The target was an HNH domain-containing protein from a marine sediment metagenome.

Target sequence: MKIKIDPLDKLVAKYIKLRDKWCQRCSGTSGLQTAHFHSRRKRSVRYDEDNLCLLCFGCHSYLDGNPLEKVEFFKQRLGDRFDFLVARANRPAKPDKSAIALYLKERIKEME

Starting minibinder sequence: MSEETLEKIKKRLFMELADGYILAKSAVERVKKLLKKGKNPTLDEIEEILKELGKSENSIKKIMKIFKEFQ

A model of the two together, with the target as the first chain:
Amino acid sequence: MKIKIDPLDKLVAKYIKLRDKWCQRCSGTSGLQTAHFHSRRKRSVRYDEDNLCLLCFGCHSYLDGNPLEKVEFFKQRLGDRFDFLVARANRPAKPDKSAIALYLKERIKEME
Amino acid sequence: MSEETLEKIKKRLFMELADGYILAKSAVERVKKLLKKGKNPTLDEIEEILKELGKSENSIKKIMKIFKEFQ
């Protein structure tokens, strides 16, 4: 299934870039991408800030190729929030896009 | 309600919701700001905050059920 990037995907990516600033695995500043723990097909967490972090291309590619290390990376990063994220991802949900947009816009405004 | 009670409500909401998670998170943040200002919103006022933040009646009902349990 092909997943199209929508305006809300772009909004959350902007937030993550402001929040994280550099690669969260190696601290590099080049080739930065917004990485997902659960894919965009997991709609309940598609725009979820805990599901996303900033990674350089090399770290993003490495973790995608090494699933056990990806799990450990996100577990360490999220602490207790990791189990909450997994619980949300395992529940089918239709995201409330207007509530998500309002939340993200407010968070971005606080950082700018 | 106290900030301690709000923290317990927050943990319950975050464990139980996928649908409406962000709505719940936004509402908790607004209630917390009110509590820090010395204001203590009623359940009706919390429901109005939820209605301003989101449109899903089902999600609002689920969130309000949890707030009511800590009354």

All structures and outcomes reported here were computed, and none was measured in an assay.

With the binder changes L17F and K25F, affinity for the target was predicted to decrease relative to the starting design. Loop residue L17 had only grazed target R88 and R91, whereas K25, in helix 2, had formed a salt bridge with target E49 and packed against target Y103. Phenylalanine cannot supply that charge, which may explain the decline. However, the variant could not be placed reliably on the target, so its contacts were unknown.

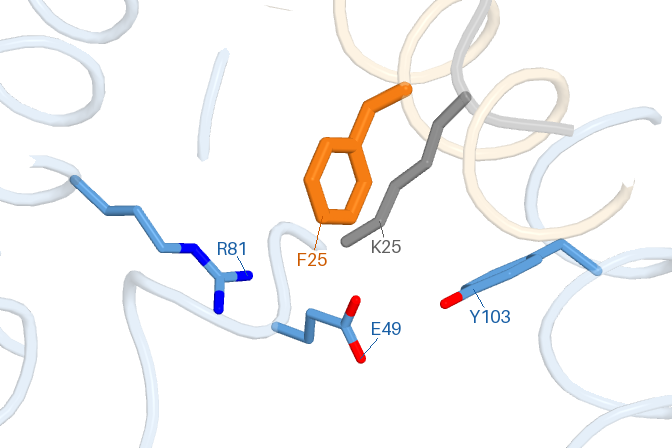
The K25F change near target E49, R81 and Y103, with the old side chain in gray, the new one in orange and target residues in blue. Here and below, any dashes link polar atoms that lie close in one sampled model; the text goes by what most predictions agree on, which may be fewer bonds.

In silico, M15Y and K25H lowered affinity relative to the running best, still the starting design. M15, in helix 1, had rested against target F84, with a backbone hydrogen bond to target R91. Histidine is shorter than lysine and mostly uncharged at neutral pH, making it an unlikely partner for target E49. The binding geometry was again uncertain, and the bulkier tyrosine could also have contributed.

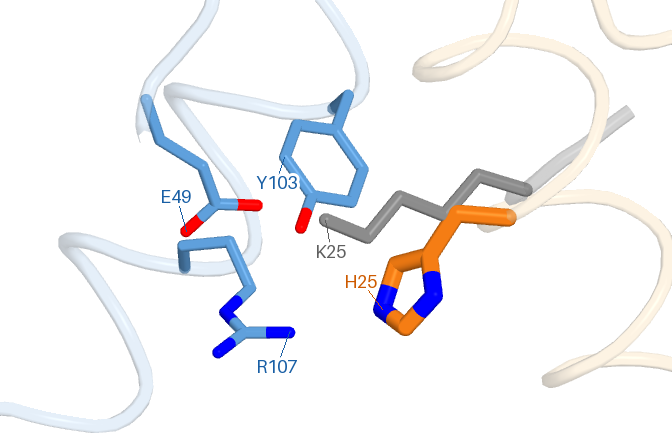
The K25H change, laid onto the earlier design's pose, with target E49, Y103 and R107.

When Y21W and K25M were applied, modelled binding weakened. Y21, in helix 2, had packed against target R88, and tryptophan would need more room there. Methionine retained much of lysine's length but not its charge. No dependable pose emerged, although the shared loss of the salt bridge to target E49 offered a plausible reason for all three declines so far.

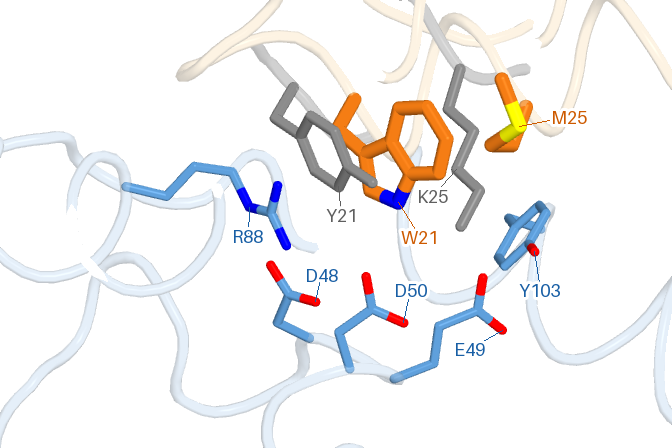
The Y21W and K25M changes with target D48, E49, D50, R88 and Y103.

The binder with A18S and Y21L was predicted to underperform the running best. Loop residue A18 had nestled against target R88 and R91, so both changes affected the packing around that first arginine. Serine added polarity, and leucine removed an aromatic ring. The modelled complex was too uncertain to show which mattered, and the starting design was retained.

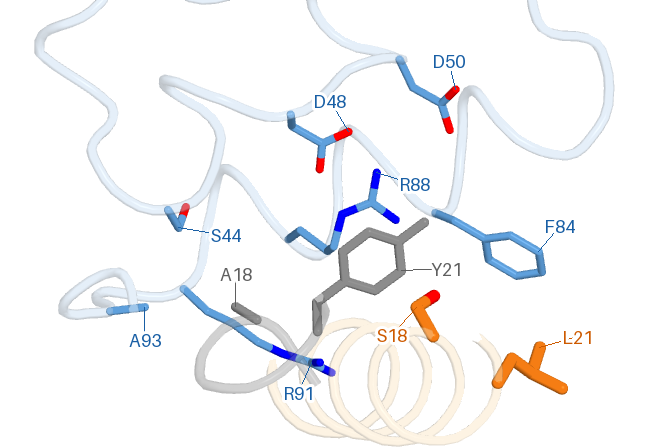
The A18S and Y21L changes, laid onto the earlier design's pose, with target S44, D48, D50, F84, R88, R91 and A93.

With S26L and E29R in place, predicted binding was much stronger than for the running best. Both positions lay in helix 2. S26 had scarcely reached target Y103, but leucine packed against target A99, L102 and Y103, covering a hydrophobic patch on a target helix. E29 had formed a salt bridge with target R107. Arginine instead bridged to target E106 and E110 and lay against Y103, although it also brought a positive charge close to R107.

The added packing and new salt bridges apparently outweighed that repulsion, but the gain could not be divided between the changes. Both were carried forward in the new running best.

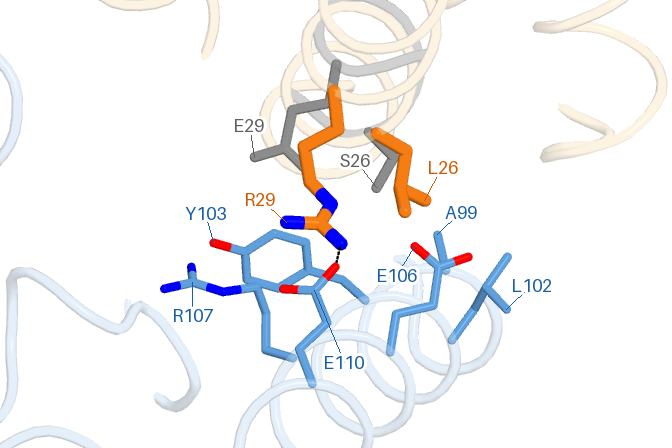
The S26L and E29R changes with target A99, L102, Y103, E106, R107 and E110.

After I9V and A18P, affinity was expected to decrease. Position 9, in helix 1, made no persistent target contact with either side chain, and proline preserved the packing of A18 against target R88 and R91. Nearby, binder E16 lost its backbone hydrogen bond to R91, while binder D19 gained a salt bridge to the same residue. This exchange did not clearly explain the decline, and neither change was kept.

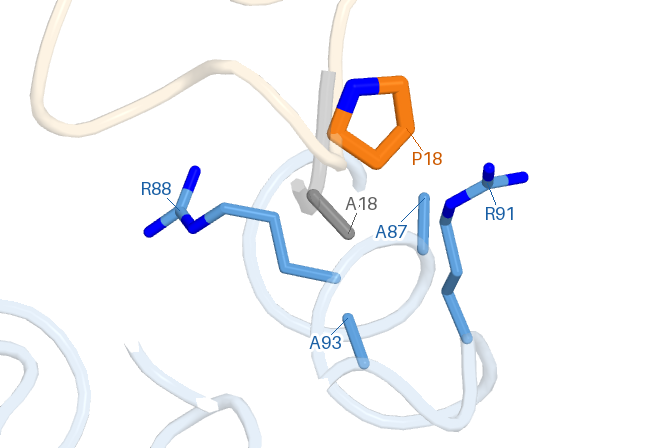
The A18P change with target A87, R88, R91 and A93.

In silico, I22D and K25V lowered affinity sharply. I22, in helix 2, had packed against target A99, I100 and Y103. Aspartate still touched I100 and gained contact with target D96, including a hydrogen bond to its backbone, but left A99 and Y103. Valine at position 25 kept the packing against Y103 while losing lysine's hydrogen bond to it and the salt bridge to target E49. Binder A18 also lost contact with target R88. Placing a charge on a hydrophobic surface and removing another from its partner were both probably costly.

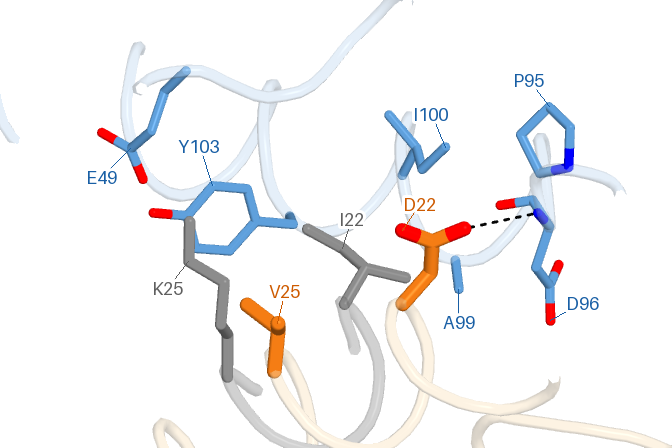
The I22D and K25V changes with target E49, P95, D96, A99, I100 and Y103.

When L17T and Y21F were applied, predicted binding persisted essentially unchanged. Threonine gave up the marginal contacts of L17 with target R88 and R91. In the running best, Y21 both packed against R88 and hydrogen-bonded to it, and phenylalanine retained only the packing. The tyrosine hydroxyl therefore seemed dispensable in this setting. The running best stayed as it was.

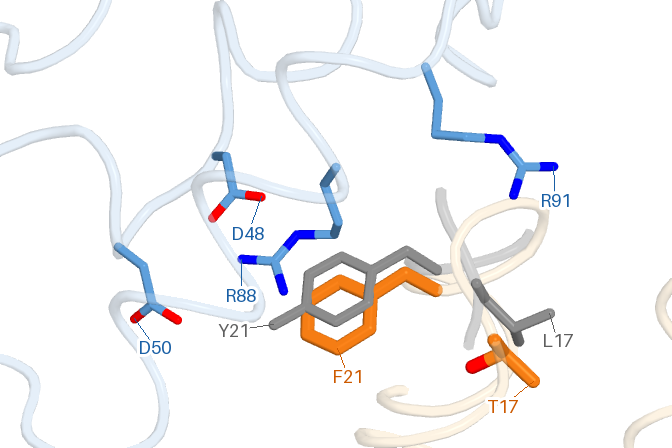
The Y21F and L17T changes with target D48, D50, R88 and R91.

The binder with E16D and D19T fell short of the running best in predicted affinity. E16, in helix 1, had made a backbone hydrogen bond with target R91, whereas aspartate had no lasting target contact. In the loop, D19 had brushed target A93 and K94, and threonine was similarly peripheral, near R91 and A93. The lost hydrogen bond or the removal of a negative charge beside basic target residues may have contributed, but neither was tested alone.

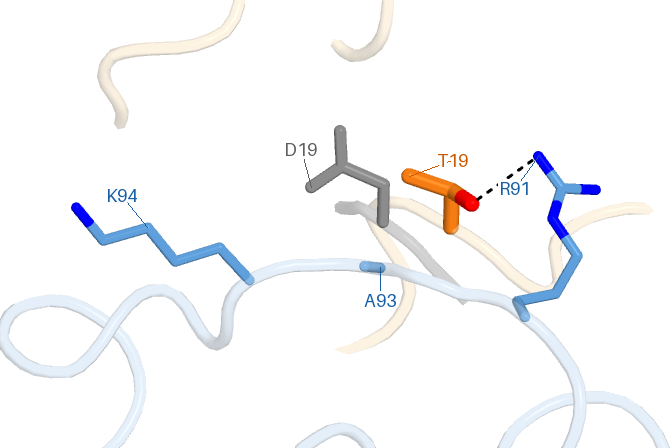
The D19T change with target R91, A93 and K94.

With M15I and R29K in place, modelled binding was much weaker than for the running best. Isoleucine maintained the contact with target F84 and made a backbone hydrogen bond with target R91. Lysine kept the salt bridges to target E106 and E110 but no longer packed against Y103, and binder K33 lost a salt bridge to E110. Positive charge alone may thus have been insufficient at position 29, where arginine's broad, flat guanidinium group suits an aromatic neighbor. A cost from M15I could not be excluded.

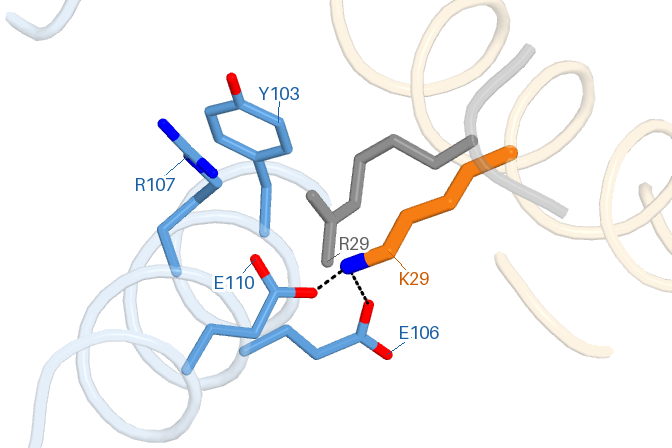
The R29K change with target Y103, E106, R107 and E110.

Following F14W and A18G, affinity was predicted to decrease. F14, in helix 1, had lightly touched target F84 and R88, and the larger tryptophan only skimmed F84. Glycine gave up alanine's packing against target R88 and R91, leaving a faint contact with the latter. The salt bridge between binder K33 and target E110 also disappeared. Removing the methyl group at position 18 plausibly loosened the fit and made the loop more flexible.

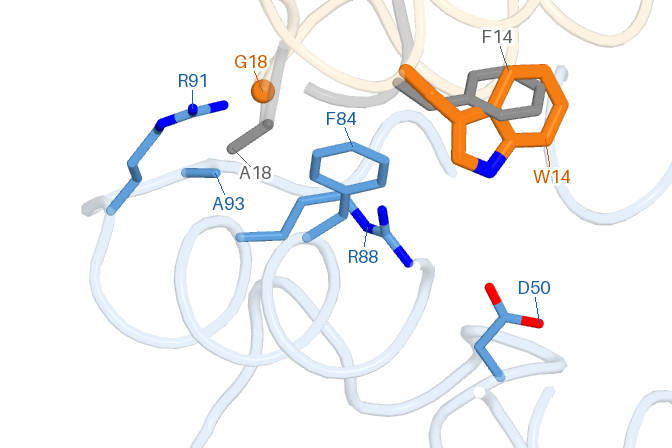
The A18G and F14W changes with target D50, F84, R88, R91 and A93.

In silico, L17V and Y21L reduced affinity. Valine had no regular target contact, and leucine still packed against target R88 but lacked tyrosine's hydrogen bond. Binder D19 gained packing and a salt bridge with target R91, while binder E16, A18 and K33 lost their contacts with target R91, R88 and E110, respectively. Because phenylalanine had been tolerated at position 21 without that hydrogen bond, loss of the aromatic ring was the more likely liability.

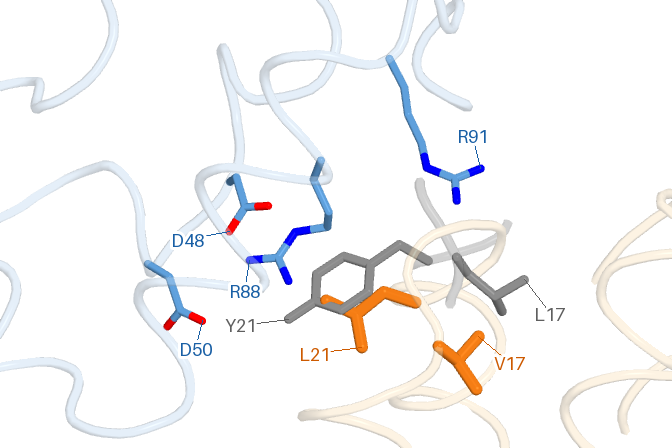
The Y21L and L17V changes with target D48, D50, R88 and R91.

When L26M and R29K were applied, predicted binding weakened greatly. Methionine covered the same target residues as leucine: A99, L102 and Y103. Lysine retained the salt bridge to target E110 and the unfavorable proximity to R107, but lost both the bridge to E106 and the packing against Y103. R29K had now accompanied two large declines with different partners, each time leaving Y103. This pointed to a preference for arginine, although the change was never examined alone.

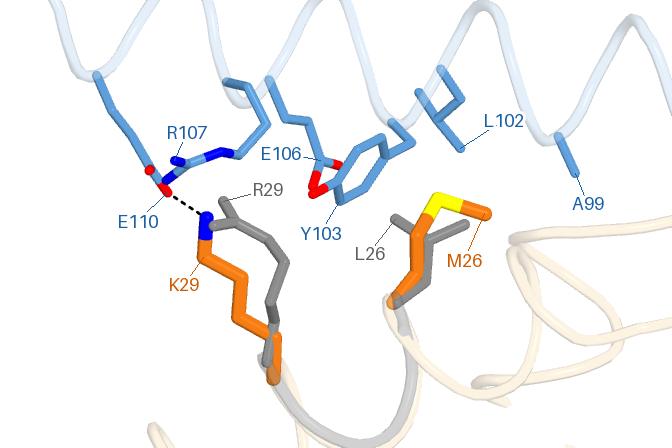
The L26M and R29K changes with target A99, L102, Y103, E106, R107 and E110.

The binder with F14Q and L17V was predicted to outbind the running best. Glutamine packed against target F84, which phenylalanine had only grazed, while valine made no consistent target contact. Binder Y21 gained packing against target D48. The more slender, flexible side chain at position 14 may have let this region settle more closely, though the individual effects were unresolved.

The E16 backbone hydrogen bond to target R91 and the K33 salt bridge to target E110 were both lost, suggesting that neither was essential. This design became the running best, carrying S26L and E29R along with the two new changes.

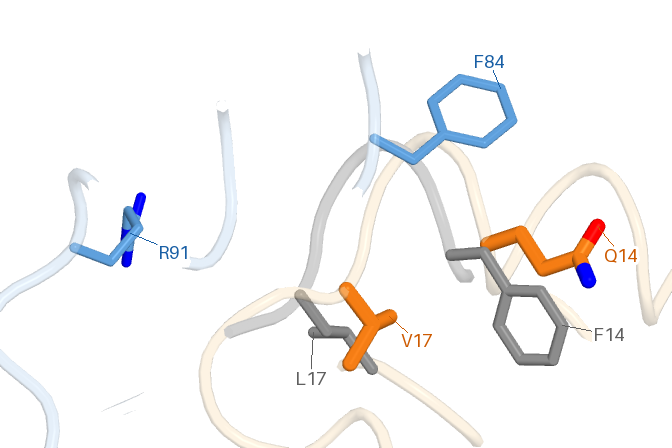
The F14Q and L17V changes with target F84 and R91.

With A18P and Y21L in place, computed binding was weaker than for the new running best. Proline maintained the packing against target R88 and R91. Y21 had by now both packed against and hydrogen-bonded to target D48, whereas leucine reached only R88. Every design containing Y21L had been predicted to bind less well, consistent with a preference for a ring of tyrosine's size.

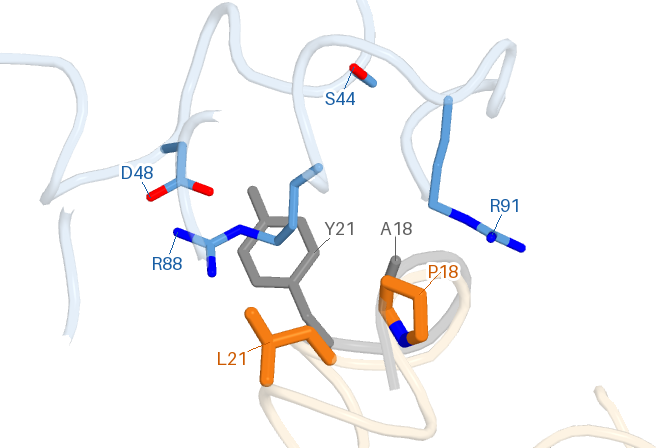
The Y21L and A18P changes with target S44, D48, R88 and R91.

After E3L and A18P, affinity was expected to stay about the same. Position 3, in helix 1, made no sustained target contact before or after the change. Proline packed against target R91 but no longer against R88. Its apparent tolerance here suggested that Y21L was the main cause of the preceding decline. Neither change was carried forward.

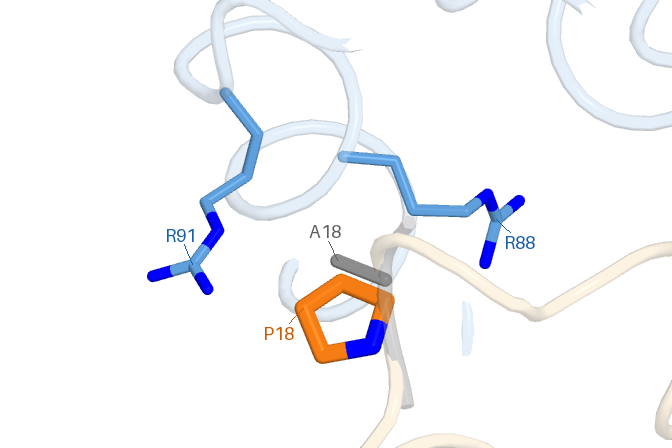
The A18P change with target R88 and R91.

The best design overall contained F14Q, L17V, S26L and E29R. It had a confidently modelled interface and was predicted to bind far better than the starting design.

Final minibinder sequence: MSEETLEKIKKRLQMEVADGYILAKLAVRRVKKLLKKGKNPTLDEIEEILKELGKSENSIKKIMKIFKEFQ

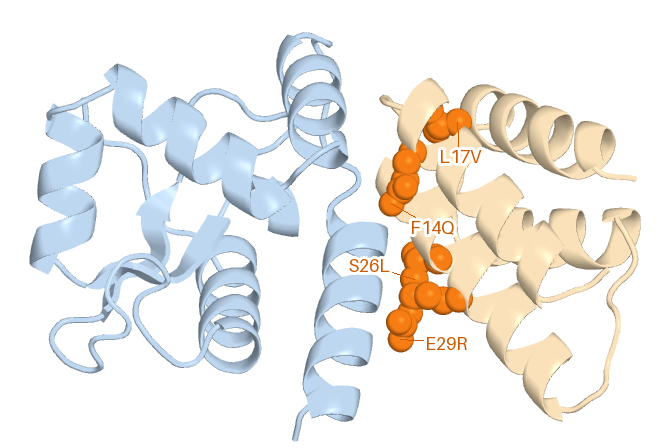
The final complex, with the target in pale blue, the binder in pale orange and side chains differing from the start as orange spheres.

Taken together, the predictions favored a binder whose helix 2 covered the hydrophobic surface around target Y103 and matched the flanking charges. Binder I22 and L26 supplied nonpolar packing across target A99, I100, L102 and Y103. K25 provided a long, positive side chain for target E49. R29 combined packing against Y103 with salt bridges to target E106 and E110, and binder R30 also paired with E106.

Around target F84, R88 and R91, the predictions favored glutamine and methionine at binder positions 14 and 15, alanine at 18 and a tyrosine-sized ring at 21, where tyrosine also reached target D48. Position 17 contributed little direct contact. The changes to avoid, all inferred from paired changes, were removing the charge at 25, placing an acid at 22, and substituting lysine at 29, leucine at 21 or glycine at 18.